The target was an LLM class flavin-dependent oxidoreductase from an unclassified Streptomyces, possibly a single domain of it.

Target sequence: MSDLVFGLDTFGDVPTDDSGHPVSDARAIRLVLDEAVLAEETGVDVLALGEHHRPEFAISSPETVLAGIATRTSRTRAIKTLGVGRFDLIYTTGAQPISARLRTVELYGTKVLPMVRDILAG

Starting minibinder: DYYALDINFVVPENLPVKSIEVLNEKGNEVMKQDFEPGEVKADPDDQTVYYMAIAMVAILKLLGKKPSEVVVTFSDGSTVTKKIVRQ

Co-folded model of the target and the binder:
Amino acid sequence: MSDLVFGLDTFGDVPTDDSGHPVSDARAIRLVLDEAVLAEETGVDVLALGEHHRPEFAISSPETVLAGIATRTSRTRAIKTLGVGRFDLIYTTGAQPISARLRTVELYGTKVLPMVRDILAG
Amino acid sequence: DYYALDINFVVPENLPVKSIEVLNEKGNEVMKQDFEPGEVKADPDDQTVYYMAIAMVAILKLLGKKPSEVVVTFSDGSTVTKKIVRQ
């Protein structure tokens, strides 16, 4: 357990705006980039990306999005979903409001992970 | 492995969440996260409460703490309790 890494994982689900309408794929991808920056600012070490080839998901080539994240972060690693030696919360499911997704990322980094790290230290 | 809560929570609309607590099989608290007013609202469309709870549960499971139930307490003192189910 001492070698576990804790991260977040998304498949690029298309969120909804304040009016409840789905946003464009381009905006959904930009949200993932913003979420990666927020994850770094709040202490999340890893953002993992999966791919899904259905219309409800904006990411069909995660390598391109990973490159975008890497240009905007310095400490938080952006990687493909691998599933070994790491726990990642899949923090997106379907058409969620943008503000809810950002709130989940923030609270995971500022509330959940510090408590987990305290448990592991104890 | 994949962990899920029963997502049929009946969640009061826009009621602030005070805490999320995870209990083990013996009914003892193994983790509790408190929130400041306004940090989290119970909202069926937003699912932040669900993701906080699932993160706590999944991590506790990996740490061998045997989580069994989640208790969400709202700002008015009311609670919702759900058993953890494995998908």

All structures were computed rather than measured, as was every verdict on whether a mutation strengthened, weakened or preserved binding.

Trial 1 made the binder mutations F35Y and Y51G. F35, on the second strand, lay against target K111. Y51, on the helix, contacted target Y91, T92 and T104 and hydrogen-bonded to T93, including its backbone. The pair underperformed in silico and was dropped. No reliable bound structure emerged. Glycine removes the whole side chain and loosens helices, a plausible cause, though F35Y may have contributed.

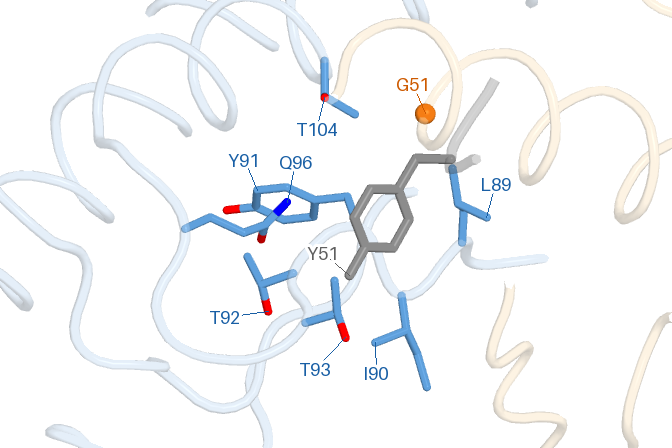
Y51G beside target Y91, T92, T93 and T104, with the old side chain gray, the new one orange and target residues blue. Only one of the repeated predictions is pictured each time, with dashes for its possible hydrogen bonds; the text follows the consensus of the predictions, so the two can differ.

Trial 2 combined D46S and M56W. Binder loop residue D46 touched target A100 and formed a salt bridge with R103, while M56, on the helix, met target V112. Predicted binding was about the same, so the parent sequence stayed. W56 spread across target V112, M115, V116 and I119, but S46 kept only A100, and binder T48 lost its hydrogen bond to the A100 backbone. Added hydrophobic contact may have offset the polar losses.

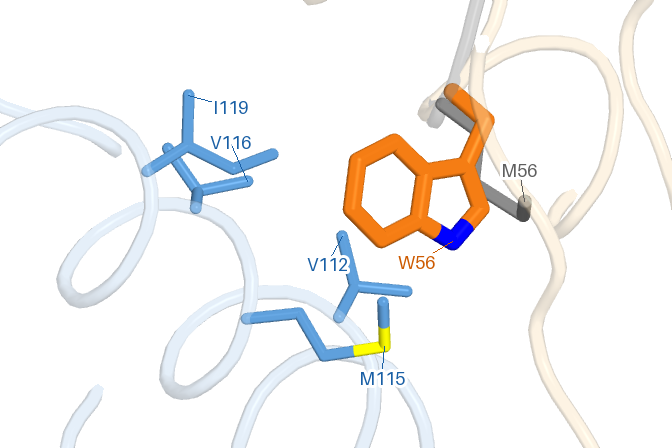
M56W with target V112, M115, V116 and I119.

Trial 3 put M56S and L63F into the binder helix, where M56 touched target V112 and L63 touched L120. These mutations were expected to hurt and were discarded. The binder could not be placed with confidence. A small polar serine seems ill suited to a hydrophobic patch, but its effect could not be separated from that of F63.

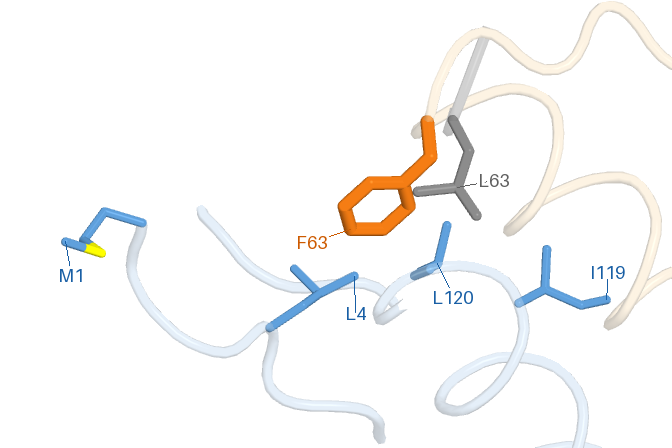
L63F near target L4, I119 and L120.

In trial 4 the helix received Y51I and I59V. Y51 held the target's 91–93 loop and T104, and I59 nestled among target F6, F87 and V116. The variant was predicted to destabilize the complex and was set aside. Its binding mode was uncertain. Isoleucine offers neither a ring nor a polar tip to the loop, and the shorter valine may have underfilled the hydrophobic site.

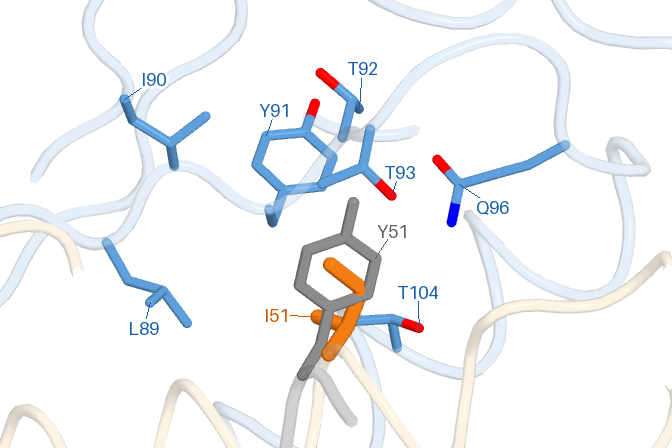
Y51I beside target Y91, T92, T93 and T104.

Trial 5 introduced D45E and M52R. Binder loop residue D45 only grazed target P97, whereas M52, on the helix, rested against target L107 and V112. The parent sequence outperformed this variant in silico and was retained. No dependable complex was modelled. Arginine would put a charge on a hydrophobic surface near target R103 and K111, which seems a likelier problem than the conservative D45E.

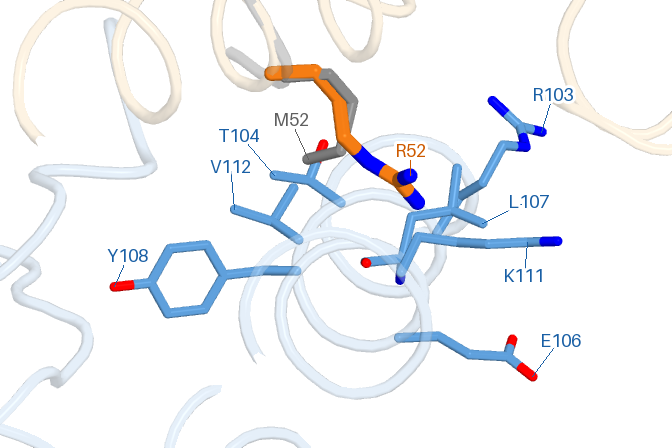
M52R, overlaid on the parent sequence's pose, among target R103, L107, K111 and V112.

Trial 6 carried K32P on the binder's second strand and Y51F and I54V on its helix. K32 and I54 had marginal contact with target M115 and L89, respectively, and Y51 hydrogen-bonded to target T93. Together they were expected neither to help nor to hurt, and were not kept. P32 and V54 remained marginal. F51 lay against target Y91, T92, T93 and T104 without hydrogen bonds, and binder T48 lost its bond to A100. The tyrosine hydroxyl therefore looked dispensable while the ring remained.

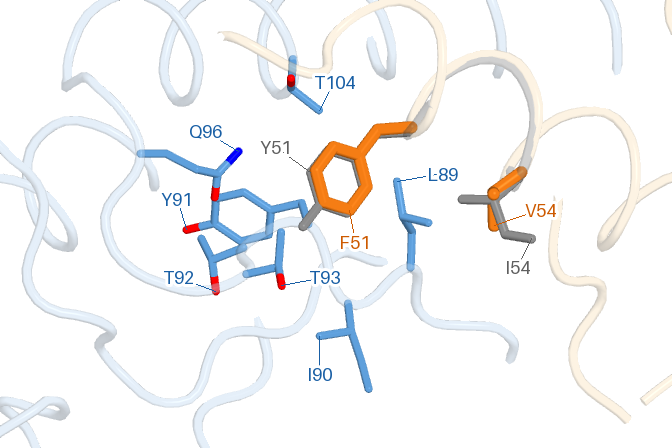
Y51F and I54V with target L89, Y91, T92, T93 and T104.

Trial 7 paired Q33R with I59M. Q33, on the binder strand, lay across target K111 and M115, and I59 contacted target F6, F87 and V116. Destabilization of the complex was predicted, and the parent sequence stood. The variant had no convincing docked arrangement. Arginine might be repelled by K111, or flexible methionine might fit less snugly than branched isoleucine.

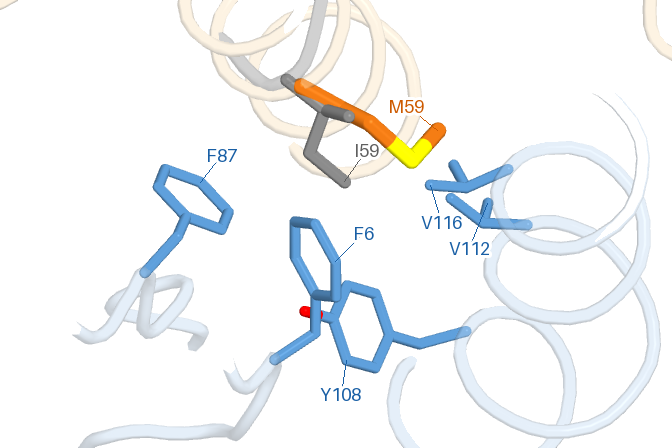
I59M, overlaid on the parent sequence's pose, among target F6, F87 and V116.

Trial 8 brought together Y51F and M56W, replacing the binder's hydrogen-bonding partner for target T93 and the methionine beside target V112. The variant ran about level with the parent sequence in silico and was not adopted. F51 touched target Y91, T92, T93, Q96 and T104, and W56 again covered V112, M115, V116 and I119. Binder E39 gained packing against target K111, while binder L63 lost L120. Tryptophan had again broadened the contact without a net predicted gain.

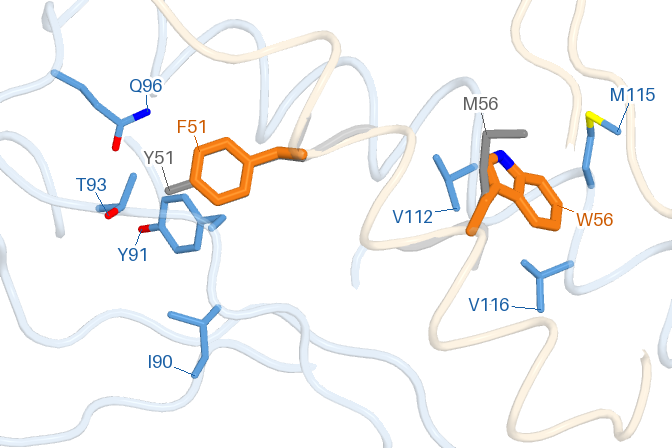
Y51F and M56W with target Y91, T93, Q96, V112, M115 and V116.

Trial 9 tested K32R and Y51D in the binder. K32 merely brushed target M115, while Y51 sat against the target's 91–93 loop and T104. The pair was expected to hurt binding and went no further. The model settled on no trustworthy pose. Since K32R was conservative and peripheral, suspicion fell on aspartate, which is short and costly to bury.

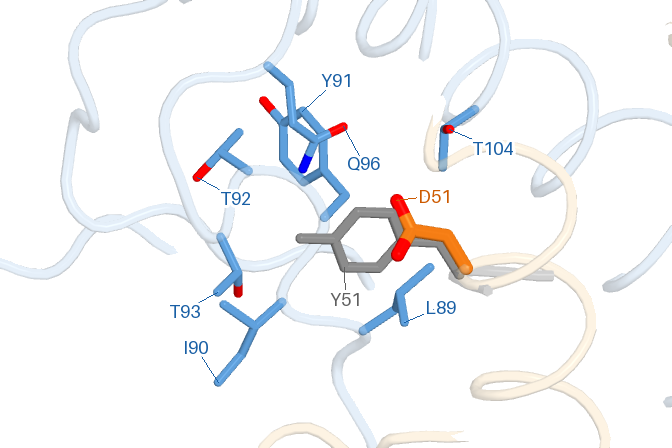
Y51D beside target Y91, T92, T93 and T104.

Trial 10 made Q33Y and D45Y, at binder positions that had met target K111 and M115 and, faintly, target P97. This variant underperformed in silico and was abandoned. Its position on the target remained unresolved. Either ring might have crowded the interface, but there were no contacts to explain the result.

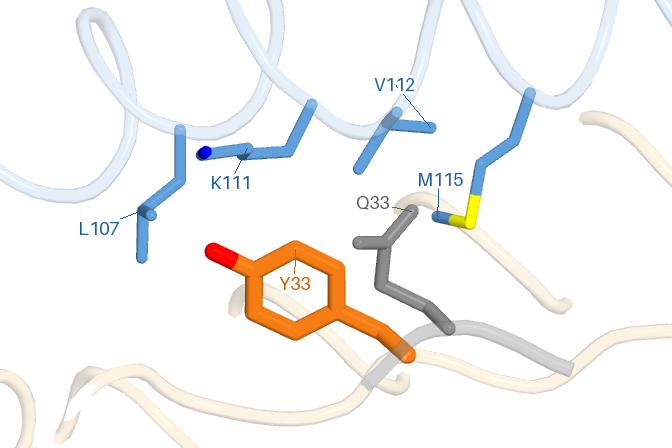
Q33Y near target L107, K111, V112 and M115.

Trial 11 changed the binder helix with A58G, K61R and L63Y. A58 rested on target F87, K61 had no lasting target contact, and L63 touched target L120. The combination was predicted to stabilize the complex and became the parent sequence. Y63 reached target L4 and F6 as well as L120, G58 only skimmed F87, and R61 still had no regular partner. Binder M31 gained target V116 and binder E39 gained L107, while T48 lost its bond to A100. The tyrosine's wider hydrophobic reach was a plausible reason, though it was not tested alone, and the similar L63F had fared worse alongside M56S.

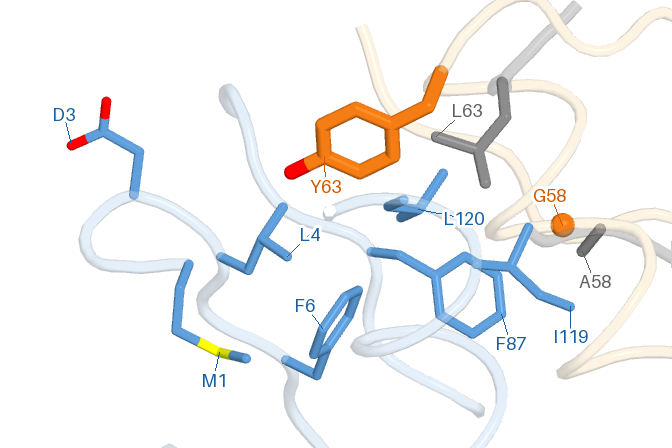
L63Y and A58G with target L4, F6, F87 and L120.

Trial 12 applied Y51S, G58M and L62E to the new parent sequence's helix. Y51 now contacted target L89, Y91 and T104 and still hydrogen-bonded to T93. G58 lightly touched target F87, and L62 leaned on it. The set was expected to hurt severely and was rejected. No credible complex was obtained. Serine may have been too short to engage the loop, methionine too large beside F87, or glutamate too polar to cover it.

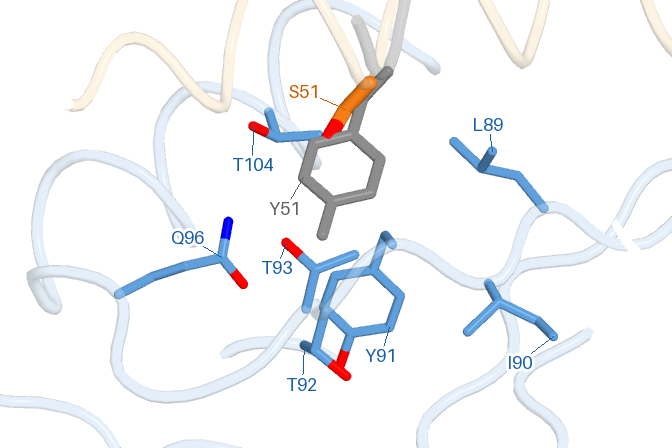
Y51S beside target L89, Y91, T93 and T104.

Trial 13 comprised V30A, D46E and M52D. Binder strand residue V30 grazed target I119, D46 met target A100 and paired with R103, and M52 now lay among target T104, L107 and Y108. The variant underperformed by a wide margin in silico, leaving the parent sequence unchanged. Its pose was unreliable. Both charges tried at position 52 had now accompanied losses, suggesting a need for a nonpolar side chain, although neither was isolated.

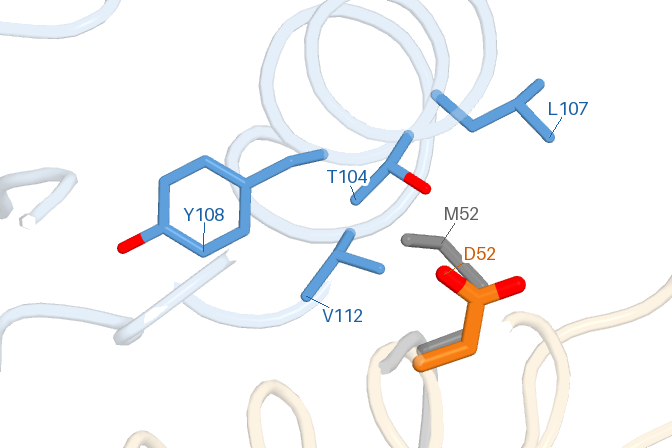
M52D, overlaid on the parent sequence's pose, among target T104, L107, Y108 and V112.

Trial 14 placed T48V and L62Y in the binder helix. T48 by now made only slight contact with target A100, R103, T104 and L107, and L62 lay against target F87. These mutations were expected to help and were carried forward. V48 settled against A100 and R103. Y62 kept F87, added contact with target R86 and hydrogen-bonded to its backbone, while binder Y51 lost L89. Valine probably suited a site where threonine's hydroxyl no longer had a steady partner, and tyrosine supplied both packing and a polar anchor. Either could have driven the gain.

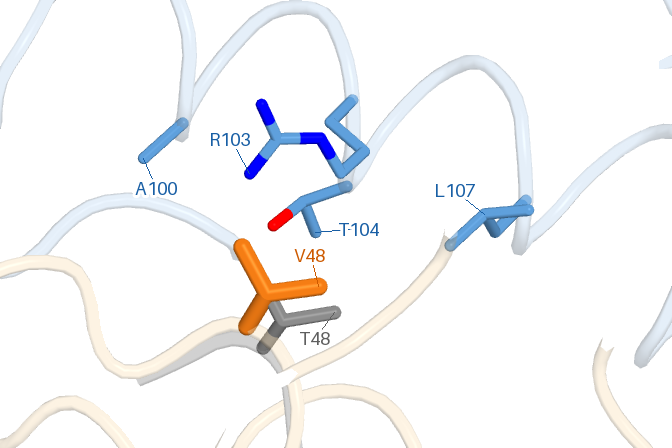
T48V with target A100, R103, T104 and L107.

Trial 15 joined D45P with Y51Q. Binder D45 scarcely reached target P97, while Y51 contacted target Y91, T92, Q96 and T104 and hydrogen-bonded to T93. The variant outperformed the parent sequence in silico and replaced it. P45 sat against P97. Q51 hydrogen-bonded to the backbones of target I90 and Y91 and lay against Y91 and T104, and binder Q33 gained contact with target M115. Glutamine's long, neutral side chain may reach backbone groups that serine and aspartate cannot, and proline may stiffen the binder loop. Their contributions were not separated.

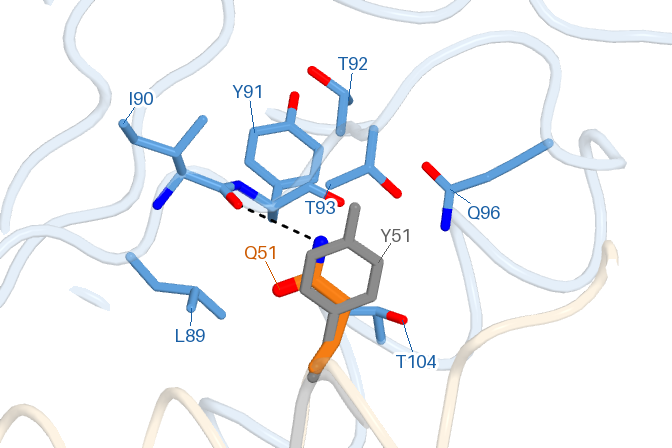
Y51Q beside target I90, Y91 and T104.

Trial 16 altered the binder's second strand with D34E and F35M. D34 formed a backbone hydrogen bond with target K111, and F35 lay against target L107 and K111. The pair was predicted to destabilize the complex greatly and was not kept. M35 retained both neighbors, but E34 lost the bond and only brushed K111. Farther away, binder P45 lost target P97, and binder D46 lost A100 and its backbone hydrogen bond with Q96. A disturbance of the strand may have shifted the loop that follows it.

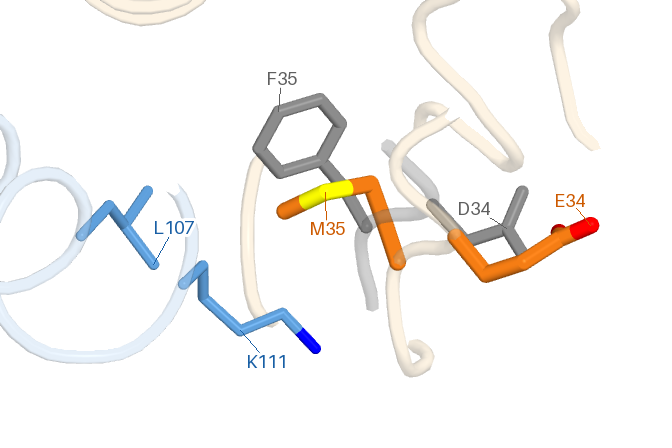
F35M and D34E with target L107 and K111.

The best design came from trial 15 and carried D45P, T48V, Y51Q, A58G, K61R, L62Y and L63Y. It far outperformed the starting design in silico, with a confidently modelled interface.

Final sequence: DYYALDINFVVPENLPVKSIEVLNEKGNEVMKQDFEPGEVKADPPDQVVYQMAIAMVGILRYYGKKPSEVVVTFSDGSTVTKKIVRQ

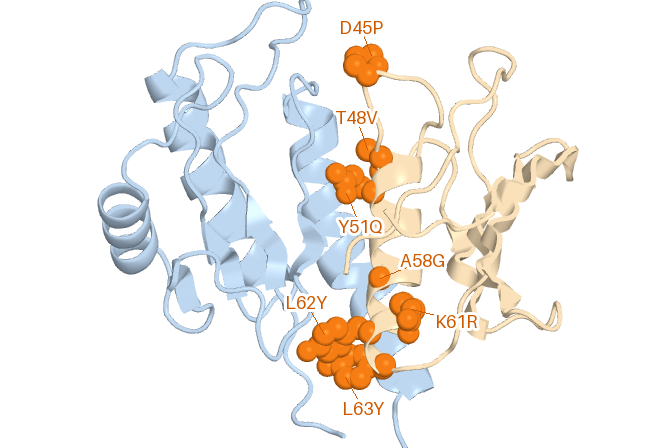
The final complex, with the target pale blue, the binder pale orange and side chains that differ from the start as orange spheres.

The predictions favored a binder helix with a largely hydrophobic face: V48 against target A100 and R103, M52 against T104, L107 and Y108, I54 and A55 against L89, M56 against V112, and I59 among F6, F87 and V116. Tyrosines suited the helix end, with binder Y62 covering target F87 and bonding to the R86 backbone, and Y63 spanning L4, F6 and L120. At position 51, the predictions favored a glutamine that reached the target's I90 and Y91 backbone, and also accepted an aromatic ring.

Beside the helix, the favored design kept binder M31 on the target's V112–I119 hydrophobic patch, Q33, D34 and F35 around target K111, and E39 in a salt bridge with that lysine. In the loop, binder P45 met target P97, and D46 and Q47 hydrogen-bonded with Q96 and T93.

Since mutations always came in groups, the warnings were tentative. The predictions disfavored variants with a charge at binder position 52, glycine, serine, aspartate or isoleucine at 51, serine at 56, valine or methionine at 59, glutamate at 62, arginine or tyrosine at 33, or D34E together with F35M.